The target is a DUF3240 domain-containing protein from Halothiobacillus.

Target sequence: MTPNAVRLDLISPRELEADLTDWLTEHQPEAPLLVTHVNGHNDASRPMTIAEQVAGTLPLIRLSLTTNEETARRLLASLATDYAGSGVRWSMWPVETGRV

Starting nanobody (VHH), numbered sequentially along the chain: QVQLQESGGGLVQAGGSLRLSCAASGHTDSIRAMGWFRQAPGKEREFVGAIFWRSGFTSYADSVKDRFTISRDNAKNTVYLEMNNLKPEDTAVYYCAALPESRYGPFRPEKYGYWGQGTQVTVSS

Modelled complex:
Amino acid sequence: MTPNAVRLDLISPRELEADLTDWLTEHQPEAPLLVTHVNGHNDASRPMTIAEQVAGTLPLIRLSLTTNEETARRLLASLATDYAGSGVRWSMWPVETGRV
Amino acid sequence: QVQLQESGGGLVQAGGSLRLSCAASGHTDSIRAMGWFRQAPGKEREFVGAIFWRSGFTSYADSVKDRFTISRDNAKNTVYLEMNNLKPEDTAVYYCAALPESRYGPFRPEKYGYWGQGTQVTVSS
Repeated sequence: MTPNAVRLDLISPRELEADLTDWLTEHQPEAPLLVTHVNGHNDASRPMTIAEQVAGTLPLIRLSLTTNEETARRLLASLATDYAGSGVRWSMWPVETGRV
Repeated sequence: QVQLQESGGGLVQAGGSLRLSCAASGHTDSIRAMGWFRQAPGKEREFVGAIFWRSGFTSYADSVKDRFTISRDNAKNTVYLEMNNLKPEDTAVYYCAALPESRYGPFRPEKYGYWGQGTQVTVSS
């Protein structure tokens, strides 16, 4: 049980999946990581290629982990240092979590 | 084990364009990303943009987004920085750099292992 648990989501261009996954593993080796492939609509995180303009979507990933808020804030500070300019966005929210 | 050589710098009037080249030689098959950085007098080296070597994904600093374009010639180990609508604040020494596959953080200069000598870009008002 993790007191003050938060879900932290990172939204990233799909091309950065391996880089960000390895980075998160380095910074939080104990936290399970979920990766979801998504298509972004009305997303301006980077200029679209010609193929993406034709498709009308931007290929993105969502990287999700659950941790405590203090740890999430430290990760975000390190992310800002290592990934400024990348277009990676984040959100976090409180969660109740457990195992069965 | 990677050598980088920039070229194409010079003096240009505001609103003008330049194209910088960065020729890579050596063990270029072990590169994760190529980055462009710049350093104005009295300032720290700042990120301009990067291209991931295998995927071609590019990302840019907000200050140059929509004006600068990075491309790669796959037949040559050469990366280009096309700079358009240049402004006096773009005046700096421009460096290309290579991020080896063993490292992460392609947007931070301290992560890069190989650097060119730099090329001066001066934008007159």

All structures and outcomes here are computed, so every statement about binding is a prediction and not a measurement.

The first candidate, Y104T in the binder's CDR3, is favored by the calculation. The starting design has no reliably predicted binding mode, whereas T104 rests against the target's helical D19 and D22 and hydrogen-bonds to D22. A short side chain with a hydroxyl plausibly fits this acidic surface more easily than a long aromatic one. Y104T becomes the baseline.

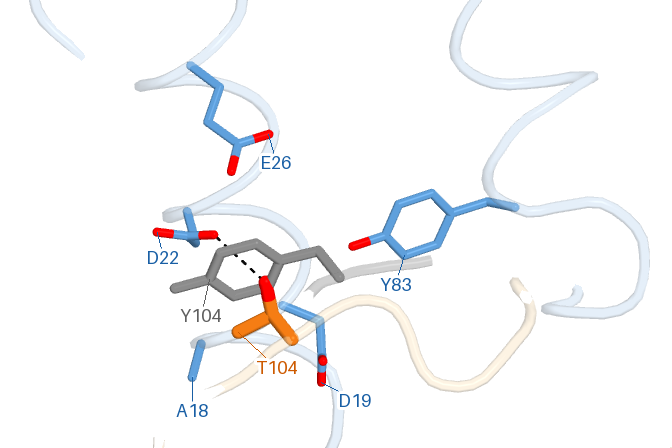
Y104T beside target D19, D22 and E26, with the old side chain in gray, the new one in orange and target residues in blue. In every panel, a dashed line is a polar contact in that particular model; the text follows the consensus of the predictions, so the two can differ.

R32K/S59D/T104I/P106E ranks far worse, and the model can no longer place the binder with confidence. In the baseline, R32 in CDR1 forms a salt bridge with target D19, S59 in CDR2 hydrogen-bonds to the backbone of target G85, and P106 in CDR3 lies against D19. The mutations remove the T104 hydroxyl and add negative charge to a binder facing an acidic helix. Either could hurt, but their effects cannot be separated.

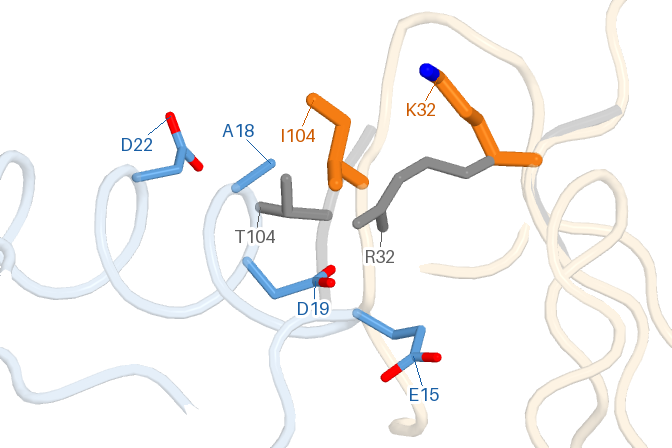
T104I and R32K, laid onto the baseline's pose, near target E15, D19 and D22.

The next candidate, S59W/T104I/G105A/R108T, is disfavored and yields no dependable pose. Along with the hydroxyls at binder positions 59 and 104, it alters two more CDR3 residues: G105, whose backbone hydrogen-bonds to target D19, and R108, which forms a salt bridge with target D82. With so many polar contacts at stake, no single mutation can be blamed.

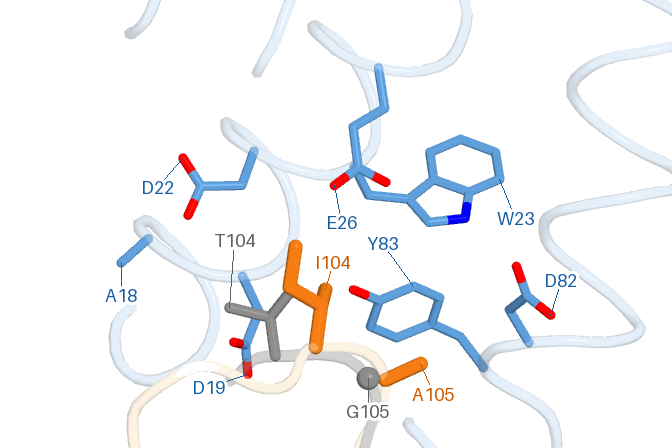
T104I and G105A near target D19, D22, W23 and Y83.

G105L alone ranks worse, again leaving the binding mode uncertain. The baseline's hydrogen bond from G105 to target D19 uses the backbone, so the loop must approach closely here. Glycine takes little room and allows backbone angles that other residues resist, and leucine may fail on either count.

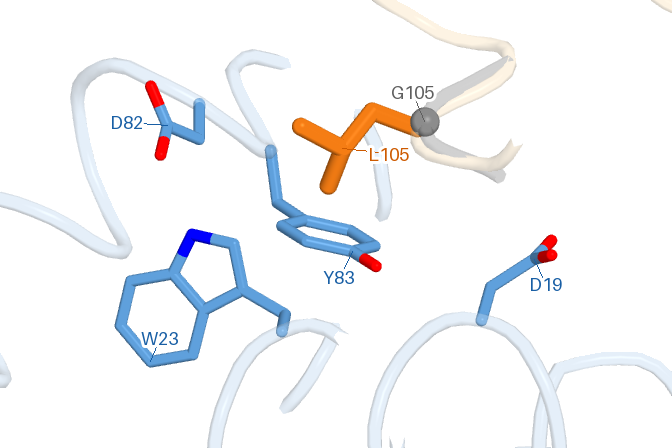
G105L among target D19, W23, D82 and Y83.

R32K/S55K/F57Y/F107L is predicted to be severely damaging, with no settled pose. Two of the replaced residues make broad aromatic contacts in the baseline: F57 in CDR2 covers target P13, E15, L16 and R46, and F107 in CDR3 covers L16, Y83, G85 and S86. Binder S55 only grazes target E15, while R32 pairs with D19. Even substitutions that look conservative can add up to a large loss, although its source here is unresolved.

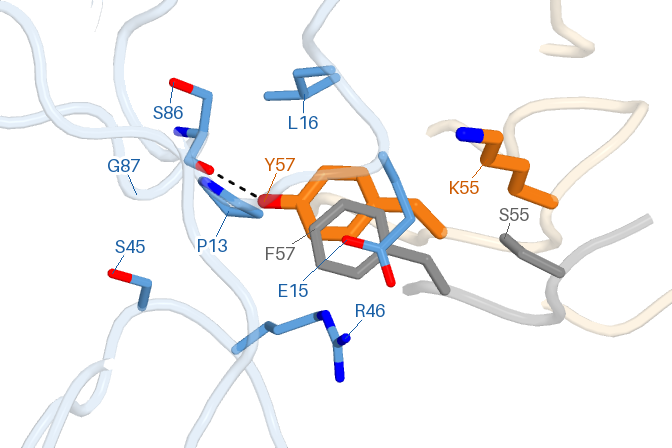
F57Y and S55K near target P13, E15, L16 and R46.

The calculation disfavors S55I. The serine, in CDR2, makes only a glancing contact with target E15, yet the isoleucine variant has no convincing placement on the target. So faint a contact does not explain the result, though a branched hydrophobic group may suit the loop or the nearby carboxylate poorly. The baseline still carries only Y104T.

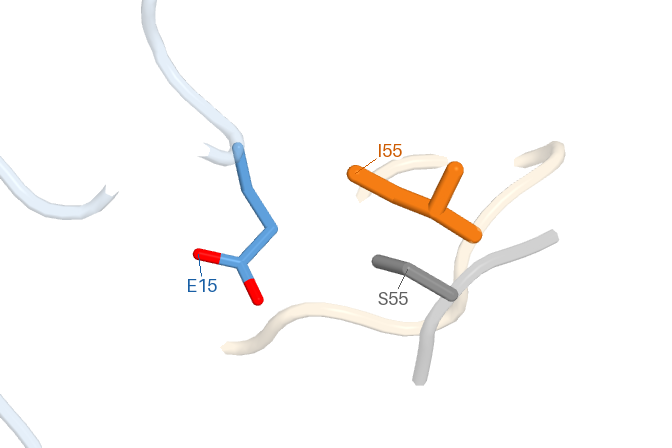
S55I next to target E15.

F107S ranks far better. The phenylalanine lay across target L16, Y83, G85 and S86. The serine instead hydrogen-bonds to the target backbone at T81, D82, Y83 and A84, rests against A84, and adds a main-chain hydrogen bond with D82. Here a target helix ends and becomes a loop, and such places typically expose backbone groups that a small hydroxyl can satisfy.

The pose also shifts. Binder R32 now lies against D19 and gains a salt bridge with D22, and framework residue F47 meets A84. The hydrogen bonds from binder S59 to G85 and from G105 to D19 disappear, as does the packing of T104 on D19. The gain therefore probably reflects a reseated interface as well as the serine's own bonds. F107S is carried forward.

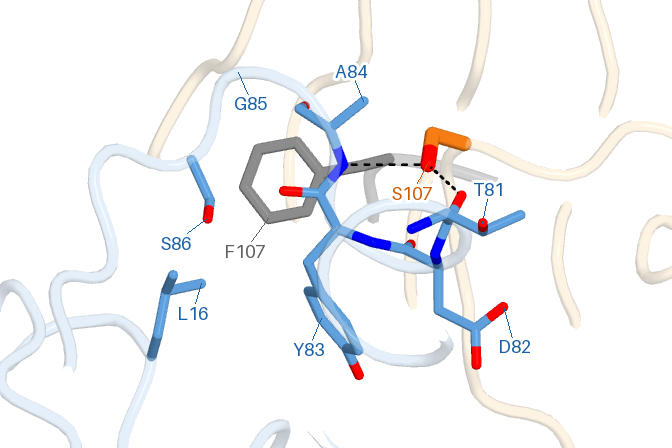
F107S beside target L16 and the stretch from T81 to S86.

The calculation strongly disfavors P106K. In the new pose, P106 sits against target Y83. Lysine keeps that contact and adds hydrogen bonds to the backbones of D82 and A84 and to S86, while binder S59 gains contact with S86. Neighboring S107, however, loses its bonds to the backbones of T81 and Y83 and trades packing on A84 for D82. The long side chain may unsettle the serine, which would show how new hydrogen bonds can cost more than they bring.

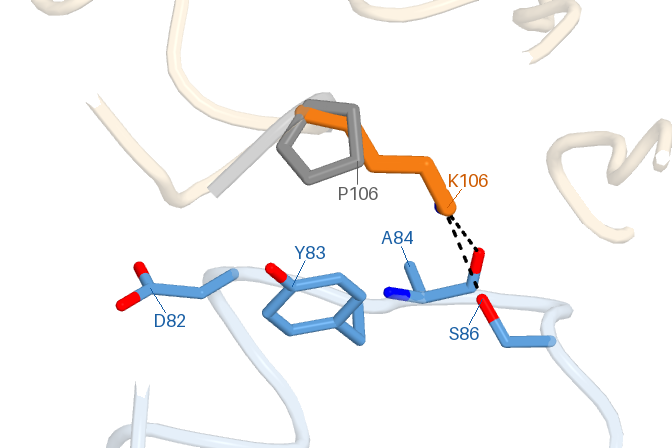
P106K with target D82, Y83, A84 and S86.

T104G ranks far worse. The threonine now lies against target D22, W23 and E26 and hydrogen-bonds to E26, whereas glycine merely brushes W23, E26 and D82. Binder R32 exchanges its salt bridge with D22 for one with E26, R54 pairs with D19 and D22, and F47 leaves A84. The new charge pairs do not rescue the design. Considered alongside the original tyrosine, this suggests that position 104 needs a compact side chain that still fills space and offers a hydrogen bond.

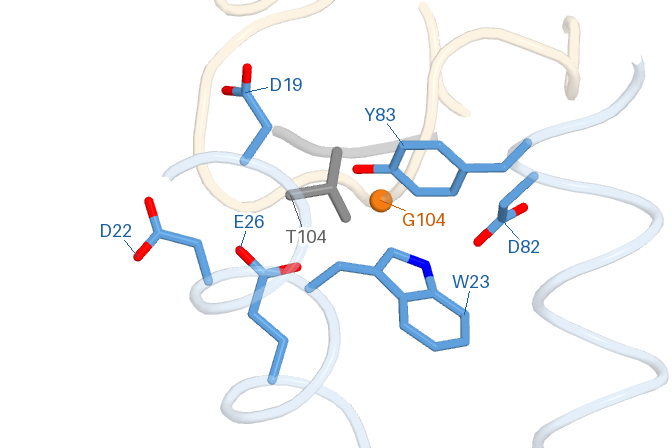
T104G near target D22, W23, E26 and D82.

S59L/S107N/R108H/K111L is also predicted to be highly damaging. Binder position 59 stays at the fringe of target A84, G85 and S86. N107 keeps a hydrogen bond to the T81 backbone and touches D82, but lacks the serine's wider network. H108 replaces the salt bridge to D82 with a hydrogen bond, and L111 in CDR3 loses the lysine's faint contact with D82. Binder F47 and F57 also leave A84 and R46, respectively. The thinner network at 107 is a reasonable suspect, but it is not tested alone.

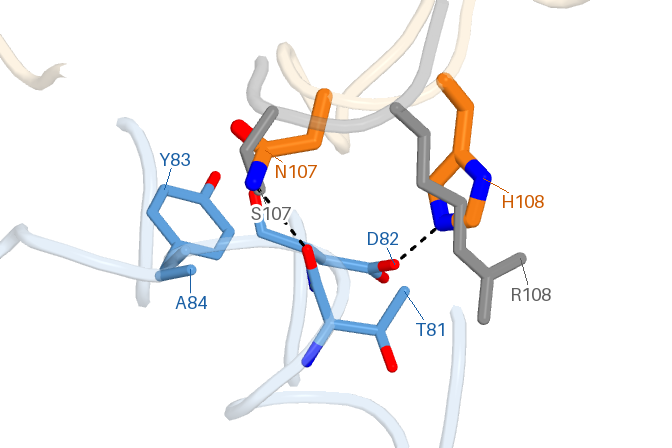
S107N and R108H beside target T81, D82, Y83 and A84.

S102G is predicted to be tolerated, ranking about level with the baseline. Serine and glycine at this CDR3 position both only skim target E26, and the loss of contact between binder F52 and target Y83 has no evident cost. The side chain seems to contribute little, and the baseline keeps S102.

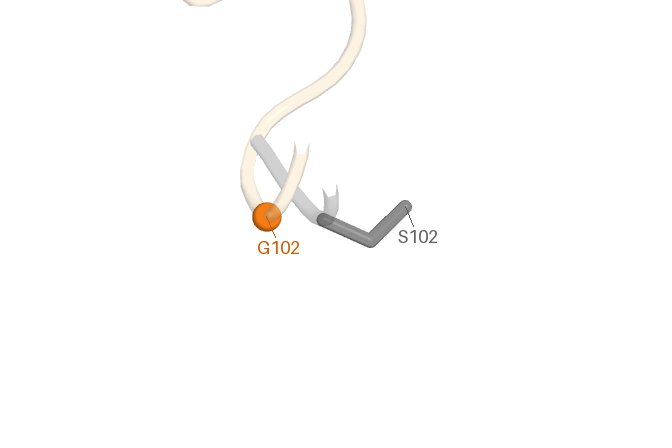
S102G, with no target residue close enough to be drawn.

With F52Y/S59G/P106R/S107R, the design ranks far worse and has no trustworthy pose. In the baseline, F52 in CDR2 lies against target L16, D19 and Y83, while S59 is peripheral. The two arginines replace P106, which contacts Y83, and S107, which bonds to the target backbone. Crowding in this close-fitting part of CDR3 is a plausible cause, though the CDR2 mutations may contribute.

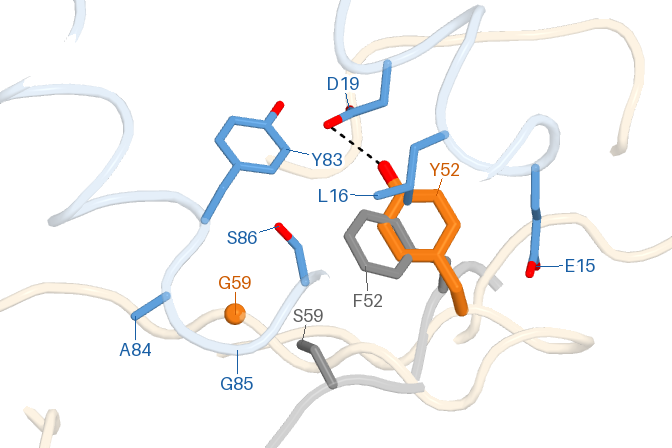
F52Y and S59G near target L16, D19, Y83 and G85.

F57Q is strongly disfavored by the calculation. The phenylalanine spans target P13, E15, L16, R46 and S86, while glutamine retains only P13 and L16. A new contact between binder S59 and target S86 does not compensate. A broad ring probably covers the proline, the leucine and the aliphatic parts of the charged residues better than a flexible amide can.

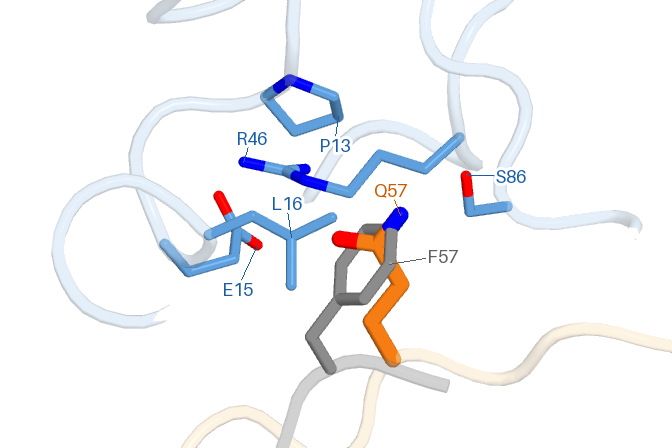
F57Q against target P13, E15, L16, R46 and S86.

R108N is predicted to be advantageous. Both residues lie against target T81 and D82, but the arginine's salt bridge to D82 becomes a hydrogen bond from asparagine. Binder K111 now forms a salt bridge with D82, S107 gains packing on Y83, and S59 meets S86. The shorter side chain may let the loop settle closer while the lysine takes over the charge pairing. R108N joins Y104T/F107S in the baseline.

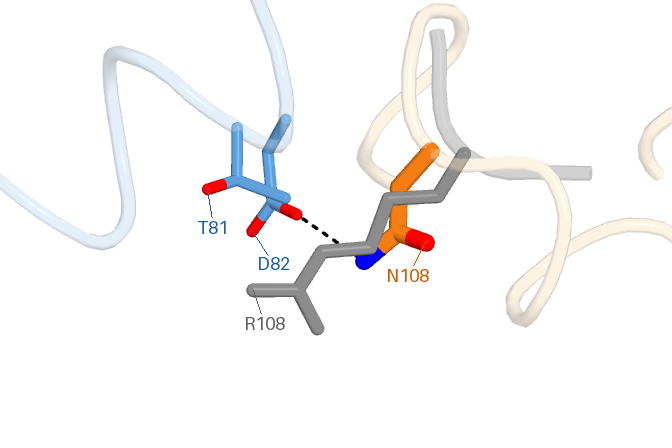
R108N beside target T81 and D82.

P106A leaves the ranking essentially unchanged. The proline's packing on target Y83 gives way to a main-chain hydrogen bond with D82, something alanine's free backbone NH can support. Binder G105 gains a backbone hydrogen bond to Y83, while S59 loses contact with S86. These changes appear to balance, and the contrast with lysine suggests that a small residue is easier to accommodate. The baseline retains proline.

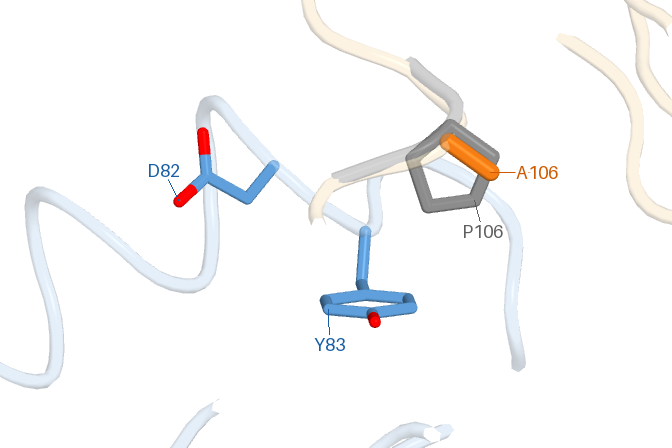
P106A near target D82 and Y83.

R32S/F57W/P106M/S107Y ranks far worse. S32 makes no lasting contact, giving up the arginine's salt bridges to target D19 and D22. W57 still covers P13, E15 and L16 and adds a hydrogen bond to E15, but M106 leaves Y83 and only grazes L16 and D82. Y107 abandons the serine's backbone bonds and lies on L16, Y83, G85 and S86, just as F107 did.

The pose shifts, with binder T104 returning to D19 and losing its bond to E26, S59 leaving S86, and G105 bonding to Y83. The partial return to the earlier arrangement suggests that a ring at 107 is costly, but the lost salt bridges could matter as much.

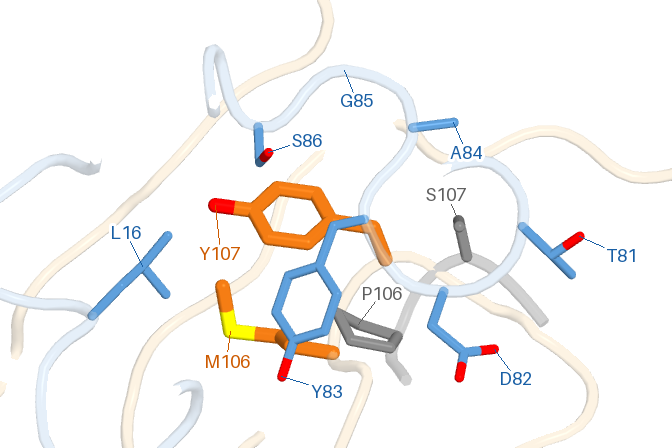
S107Y and P106M near target L16, D82, Y83 and S86.

The calculation heavily disfavors R32F/F57I/S59L/S107N and finds no clear binding mode. This candidate removes the binder's charge opposite target D19 and D22, its ring over P13, E15 and L16, and its serine at the helix end. It also replaces S59, which touches target S86. The result is consistent with the importance of these patches but cannot rank them.

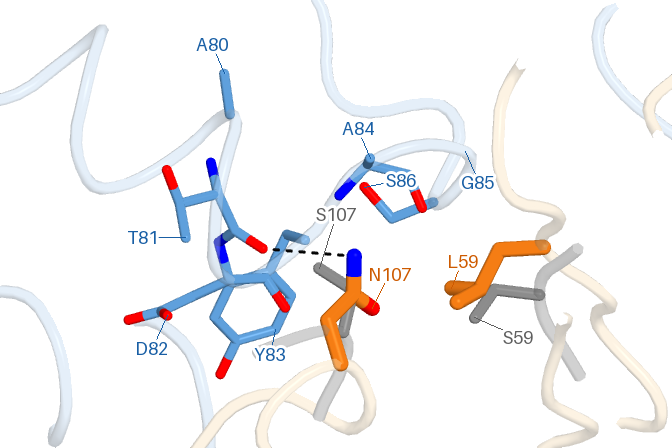
S107N and S59L beside the target stretch from A80 to S86.

F52I/S59F/P106A/K111R ranks better. I52 keeps the phenylalanine's contacts with target L16 and D19, while F59 extends the serine's contact with S86 to include G85, where the lack of a side chain leaves room for a ring. A106 again trades packing on Y83 for a main-chain bond with D82, and binder G105 bonds to Y83. R111 forms a salt bridge with target E26 in place of the lysine's with D82. P106A made little difference alone, so the gain probably involves the other mutations or their combination. All four enter the baseline.

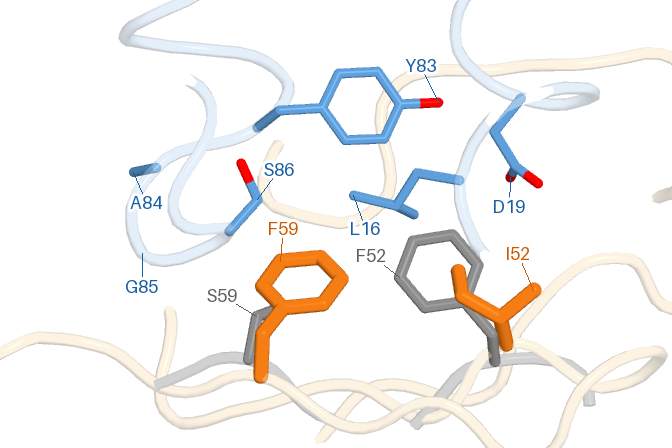
S59F and F52I near target L16, D19, G85 and S86.

I52V is predicted to be tolerated, with about the same ranking. Isoleucine sits against target L16 and D19, whereas the shorter valine only lightly touches E15, L16 and D19. Close packing at this position therefore seems dispensable. The baseline keeps I52.

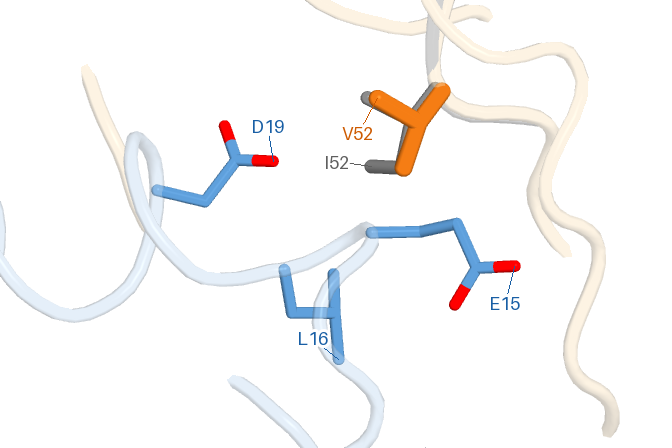
I52V near target E15, L16 and D19.

The best design overall is F52I/S59F/Y104T/P106A/F107S/R108N/K111R. It ranks far better than the starting nanobody and has a confidently predicted interface.

Final sequence: QVQLQESGGGLVQAGGSLRLSCAASGHTDSIRAMGWFRQAPGKEREFVGAIIWRSGFTFYADSVKDRFTISRDNAKNTVYLEMNNLKPEDTAVYYCAALPESRTGASNPERYGYWGQGTQVTVSS

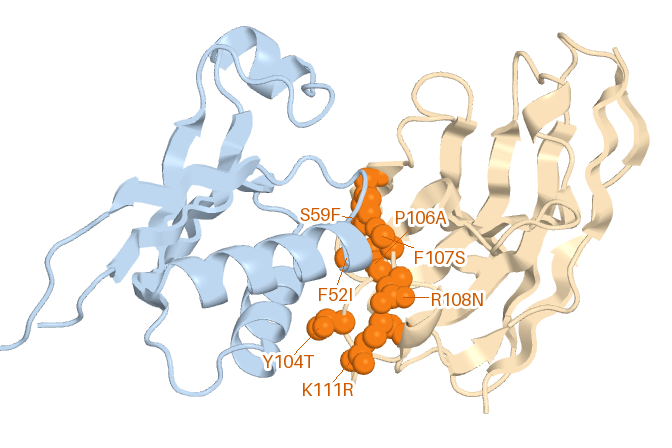
The whole final complex, with the target in pale blue, the binder in pale orange and side chains that differ from the start as orange spheres.

The predictions favor a binder that brings a compact, polar CDR3 against the target's helix end and loop from T81 to A84. Serine at binder position 107 gives the largest single improvement and bonds to the target backbone, while asparagine at 108 hydrogen-bonds to D82. Glycine at 105 and alanine at 106 add backbone bonds, although proline at 106 does about as well.

Along the target's acidic helix, the favored design places threonine at 104 against D22, W23 and E26, with arginines at 32 and 111 pairing with D19/D22 and E26, respectively. Neither arginine is tested in isolation. In CDR2, the predictions favor a phenylalanine at 57 over target P13, E15, L16 and R46, and accommodate another at 59 over G85 and S86. Positions 52 and 102 appear more forgiving.

The calculations argue against bulky side chains at binder positions 105 to 107, against either tyrosine or glycine at 104, against glutamine at 57 and against isoleucine at 55. Extra salt bridges or hydrogen bonds do not ensure a better prediction when they come at the expense of the close fit around T104 and S107.